# Substitutions in a nanobody against ribosomal RNA small subunit methyltransferase D

The starting design was a 124-residue nanobody (VHH), modelled against helices and neighbouring loops of its target, bacterial ribosomal RNA small subunit methyltransferase D. All structures and changes in binding came from computer prediction, not from laboratory measurement.

Target sequence: MIKNRASNQSAAKQQASKNPTAKTKMGTGQVRIIAGQWRSRRLPIQDLEGLRPTTDRVRETLFNWLANDLVNARVLDCFGGSGALALEALSRYASFAKIIELQRSAALQLKENLNTLKCDRAEVINADTLVVLQRGCEQGFDVVFIDPPFRKGLAEKTIQLLDSQGWLNDGALIYVEIESELTTLTIPSSWKALKEKNAGQVSYRLYQYQPENTAEPIEDENHALAD

Starting design: QVQLQESGGGLVQPGGSLRLSCAASGFTFSHYAMSWVRQAPGEGREWVSDILPRGTLIFYADSVKGRFTIARDNVKNTLYLLMDSLKSDDTAVYYCARGRRGLPLQSLDGLDHWGQGTQVTVSS

Residues are numbered sequentially along each chain, not by an antibody scheme. In the binder's CDR2 loop, Leu52, Pro53 and Leu57 covered the target helix bearing Lys157, Gln160, Leu161 and Ser164. Arg54 and Thr56 added polar contacts, and Phe59 leaned on target Gln134. In CDR3, Arg101 reached the backbone of target Asp163, while residues 103 to 106 lay along target Gln134, Arg135 and Gln165. His31 of CDR1 met the target's C-terminal tail. Each design below was made from, and compared with, the best one so far, called the parent.

1. With histidine in place of the binder's Arg54, computed binding went up. The arginine, in CDR2, had formed a salt bridge with target Glu156, hydrogen-bonded to Thr186 and rested against Gln160. Histidine kept only the Gln160 contact. Elsewhere, binder Thr28 gained a hydrogen bond to target Glu216, and binder Leu52 settled against Ser164, so the shorter side chain may have let the nanobody seat better. This design became the parent.

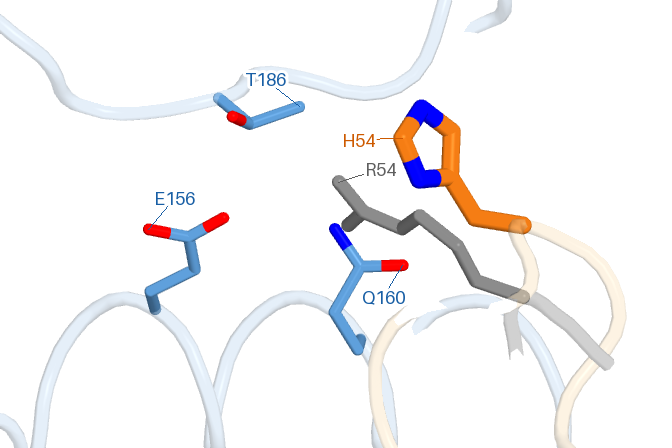
Histidine (orange) in place of binder Arg54 (gray), with target Glu156, Gln160 and Thr186 in blue. The close-ups each come from a single predicted structure, whose polar contacts are dashed; the text counts only contacts that most of the models share.

2. Isoleucine in place of Leu57 sent computed binding sharply down. In the parent, this CDR2 leucine lay against target Lys157 and Leu161, whereas the new design could not be placed reliably on the target. The isomers are similarly hydrophobic, which suggested a problem of shape, perhaps isoleucine's branch next to the backbone. Leucine was retained.

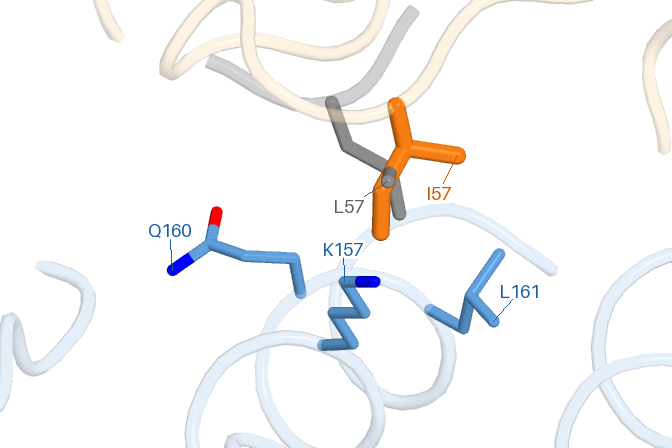
Isoleucine in place of binder Leu57, with target Lys157, Gln160 and Leu161.

3. Arginine in place of His31, in CDR1, raised computed binding. The histidine had rested on target Thr214, while the arginine only grazed Pro211, so the contacts did not explain the gain. A positive charge may have suited the target's acidic tail. The substitution was carried forward alongside His54.

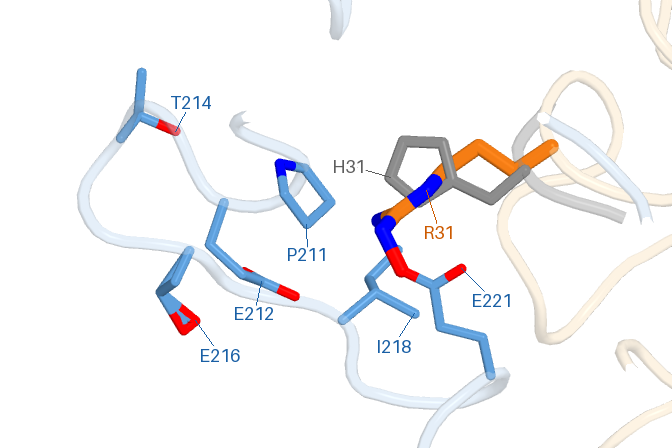
Arginine in place of binder His31, with target Pro211, Glu212, Thr214, Glu216, Ile218 and Glu221.

4. This design combined asparagine in place of His54, leucine in place of Thr56 and isoleucine in place of Gln106, and computed binding fell steeply. In the parent, His54 had brushed target Gln160, Thr56 had hydrogen-bonded to that same residue, and Gln106 had hydrogen-bonded to target Gln134. No dependable model of the new complex emerged. Leucine and isoleucine side chains cannot form such bonds, but the loss could not be assigned to any one substitution. None was kept.

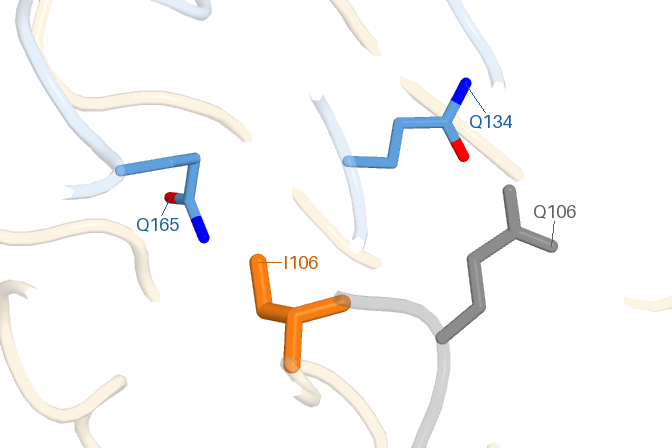
Isoleucine in place of binder Gln106, laid onto the parent's pose, with target Gln134 and Gln165.

5. With histidine in place of Arg101, computed binding went far down. This CDR3 arginine had hydrogen-bonded to the backbone of target Asp163 and to Tyr209, but histidine made only a glancing contact with Ser164. It probably lacked the reach to replace arginine's guanidinium group, which donates hydrogen bonds from the end of a long chain. The parent stood.

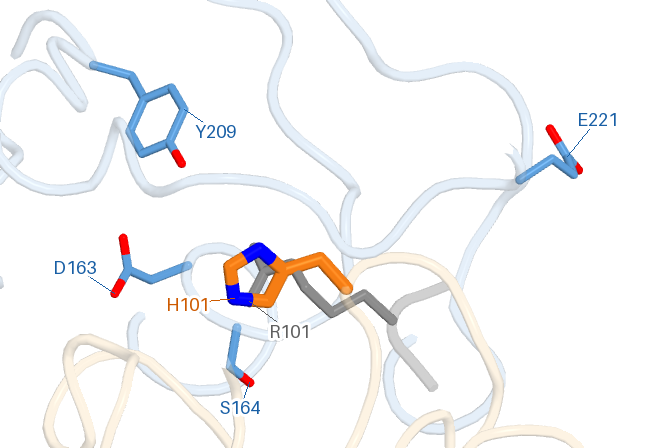
Histidine in place of binder Arg101, with target Asp163, Ser164, Tyr209 and Glu221.

6. Lysine in place of Leu103 left computed binding about level. Either residue hydrogen-bonded to target Gln165 through the CDR3 main chain, which probably explained why so different a side chain mattered so little. The parent kept its leucine.

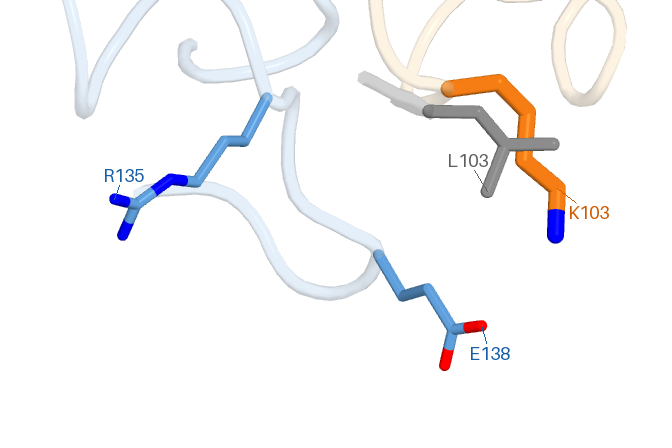
Lysine in place of binder Leu103, with target Arg135 and Glu138.

7. Lysine in place of Thr56, in CDR2, brought a large drop in computed binding. The lysine formed a salt bridge with target Glu156 and both touched and hydrogen-bonded to Thr186. However, threonine's hydrogen bond to target Gln160 disappeared, as did the packing of binder Leu57 against that residue. Holding Gln160 appeared to be worth more than the new charge pair, and threonine stayed.

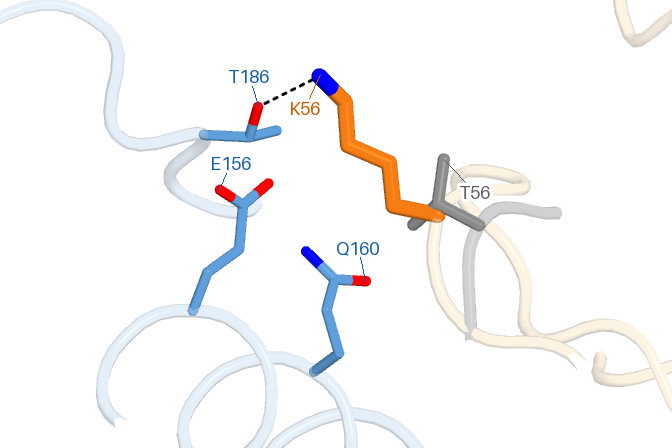
Lysine in place of binder Thr56, with target Glu156, Gln160 and Thr186.

8. When tyrosine stood in place of Arg101, computed binding went down heavily. The prediction settled on no trustworthy arrangement, leaving tyrosine's contacts unknown. A rigid, neutral ring presumably could not reproduce arginine's bonds to the target's Asp163 backbone and Tyr209. The design was set aside.

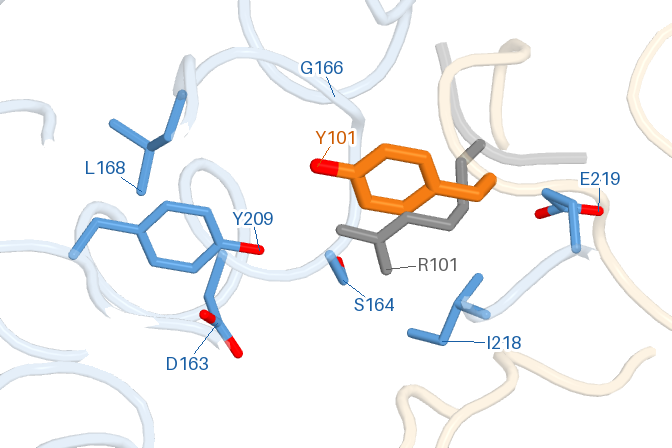
Tyrosine in place of binder Arg101, with target residues including Asp163, Ser164, Gly166 and Tyr209.

9. Tyrosine in place of Arg100 lowered computed binding greatly. This CDR3 arginine had no consistent partner on the target, and the new design's placement was uncertain, so contacts offered no explanation. Arg100 may have supported the loop's shape or supplied a useful charge. It remained in the parent.

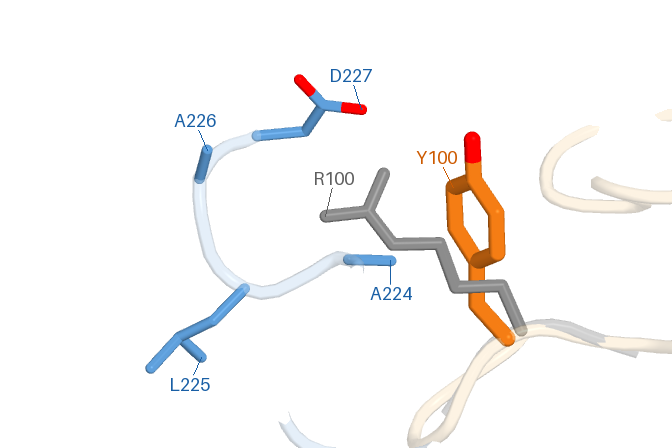
Tyrosine in place of binder Arg100, laid onto the parent's pose, with target Ala224, Leu225, Ala226 and Asp227.

10. This design combined leucine in place of His54, leucine in place of Gly99 and lysine in place of Leu103, and computed binding went up. Where histidine had skimmed target Gln160, Leu54 packed against both Gln160 and Thr186. In CDR3, Leu99 lightly touched target Gln165, whereas glycine had made no lasting contact, and Lys103 preserved the main-chain bond to Gln165. The lysine alone had been neutral in design 6, so added packing by the leucines was a plausible cause, though neither was tested separately. All three substitutions passed into the new parent.

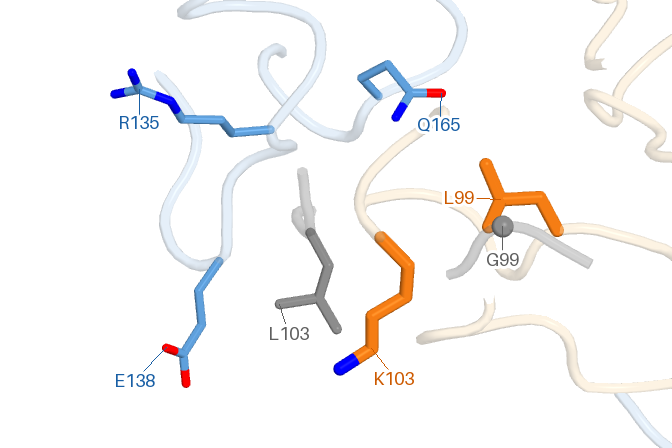
Lysine in place of binder Leu103 and leucine in place of Gly99, with target Arg135, Glu138 and Gln165.

11. With leucine in place of Arg101, computed binding dropped a long way. The hydrogen bonds to the target's Asp163 backbone and Tyr209 gave way to a faint contact with Ser164. Together with histidine and tyrosine, leucine pointed to a need for a long, positively charged hydrogen-bond donor here. Arginine was kept.

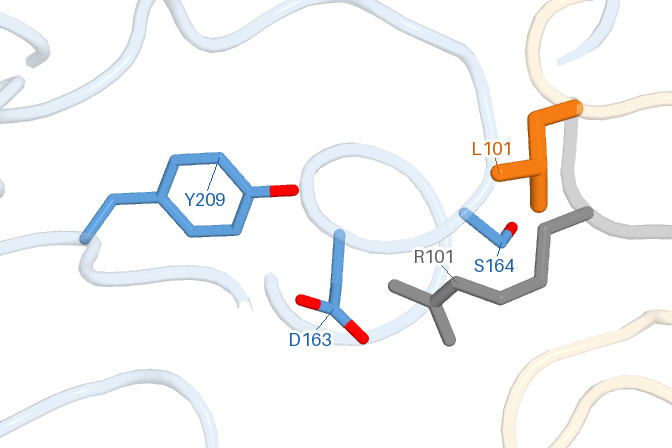
Leucine in place of binder Arg101, with target Asp163, Ser164 and Tyr209.

12. Asparagine in place of Leu57 took computed binding steeply down. The leucine had covered target Lys157, Gln160 and Leu161, and with asparagine the nanobody found no well-defined position. Although close to leucine in size, a polar amide was probably a poor partner for Leu161 and the hydrocarbon stems of its neighbours. The parent was unchanged.

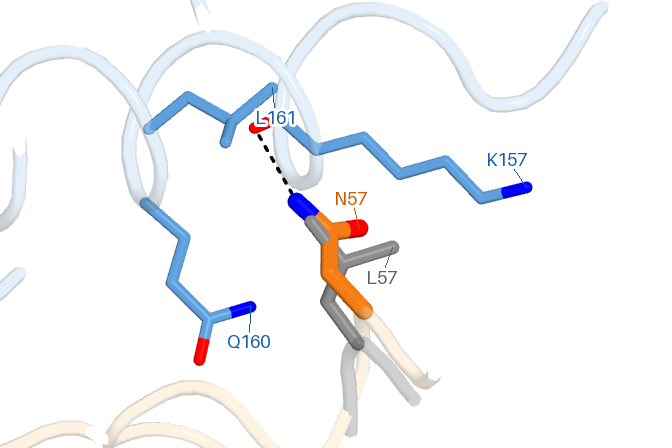
Asparagine in place of binder Leu57, with target Lys157, Gln160 and Leu161.

13. With tyrosine in place of Gly102, computed binding fell far below the parent's. The glycine had joined CDR3 to target Cys137 by a hydrogen bond between the main chains. Tyrosine lost that bond and lay against target Gly166 instead. Glycine's lack of a side chain likely permitted the close approach, and it was retained.

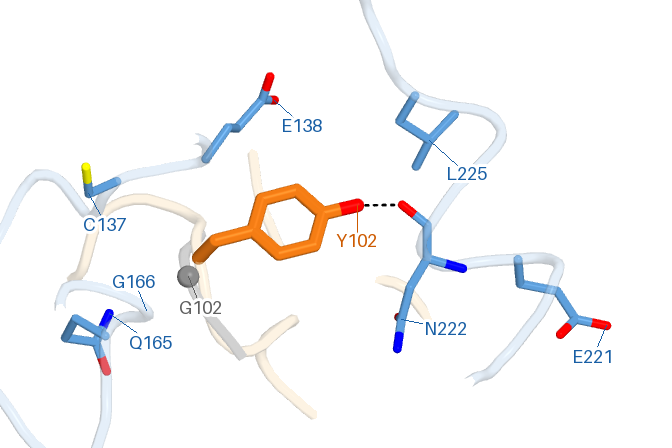
Tyrosine in place of binder Gly102, with target residues including Cys137, Glu138, Gln165 and Gly166.

14. Asparagine in place of Leu52 drove computed binding sharply down. This CDR2 leucine had pressed against target Gln160 and Leu161, and the altered complex could not be modelled with confidence. As at position 57, the likely cost was putting a polar group where nonpolar packing had been. The substitution was dropped.

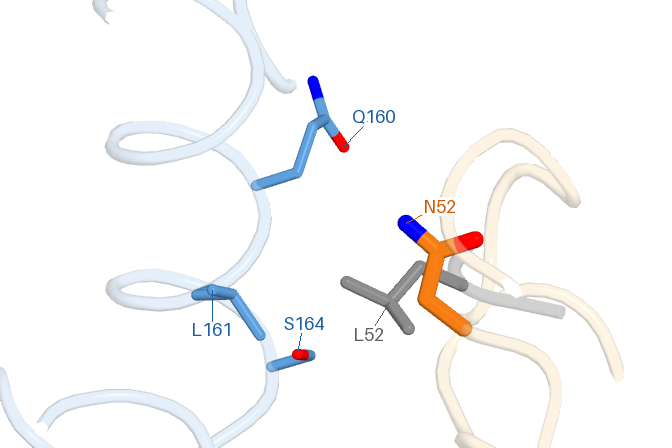
Asparagine in place of binder Leu52, with target Gln160, Leu161 and Ser164.

15. With tyrosine in place of Leu57, computed binding went up. Tyrosine met the same target residues as leucine, namely Lys157, Gln160 and Leu161, so no new partner accounted for the gain. Its broad ring may have covered them more fully, while avoiding isoleucine's early branch and offering the nonpolar surface that asparagine lacked. The substitution was kept.

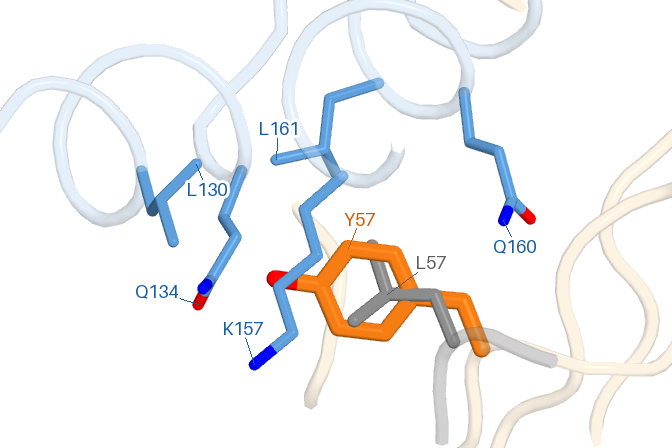
Tyrosine in place of binder Leu57, with target Leu130, Gln134, Lys157, Gln160 and Leu161.

Design 15 was the best overall, with computed binding far above that of the start. It differed from the start by carrying Arg31, Leu54, Tyr57, Leu99 and Lys103.

Final design: QVQLQESGGGLVQPGGSLRLSCAASGFTFSRYAMSWVRQAPGEGREWVSDILPLGTYIFYADSVKGRFTIARDNVKNTLYLLMDSLKSDDTAVYYCARLRRGKPLQSLDGLDHWGQGTQVTVSS

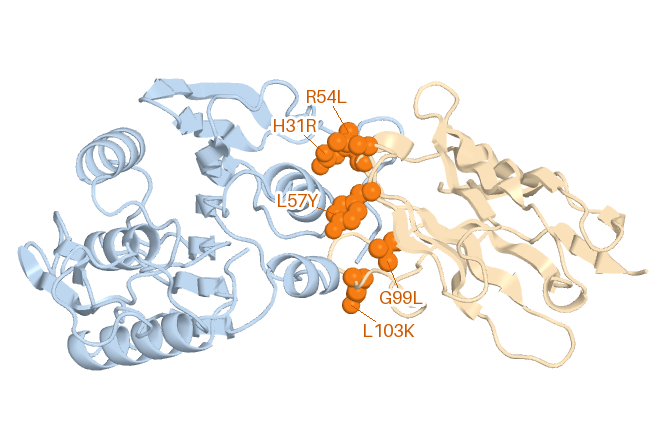
The whole final complex, with the target pale blue, the binder pale orange and the side chains that differ from the start as orange spheres.

The final interface was predicted with confidence and included contacts not seen when the substitutions first entered. Binder Arg31 formed a salt bridge with target Asp163 and hydrogen-bonded to Ser190 and Tyr209, while binder Lys103 paired with target Glu138.

For this target, the predictions favored a largely nonpolar CDR2 over the helix around Gln160 and Leu161: leucine at 52, tyrosine at 57 and a small hydrogen-bonding threonine at 56. At 54 they preferred histidine to arginine, and favored leucine as part of a combined change. In CDR3 they favored arginine at 100 and 101 and glycine at 102, with main-chain bonds from 102, 103 and 105 to target Cys137, Gln165 and Gln134. In CDR1 they preferred arginine at 31. They disfavored asparagine at 52 or 57, isoleucine at 57, tyrosine at 100 or 102, every replacement tried for Arg101, and lysine at 56, even though it brought a new salt bridge.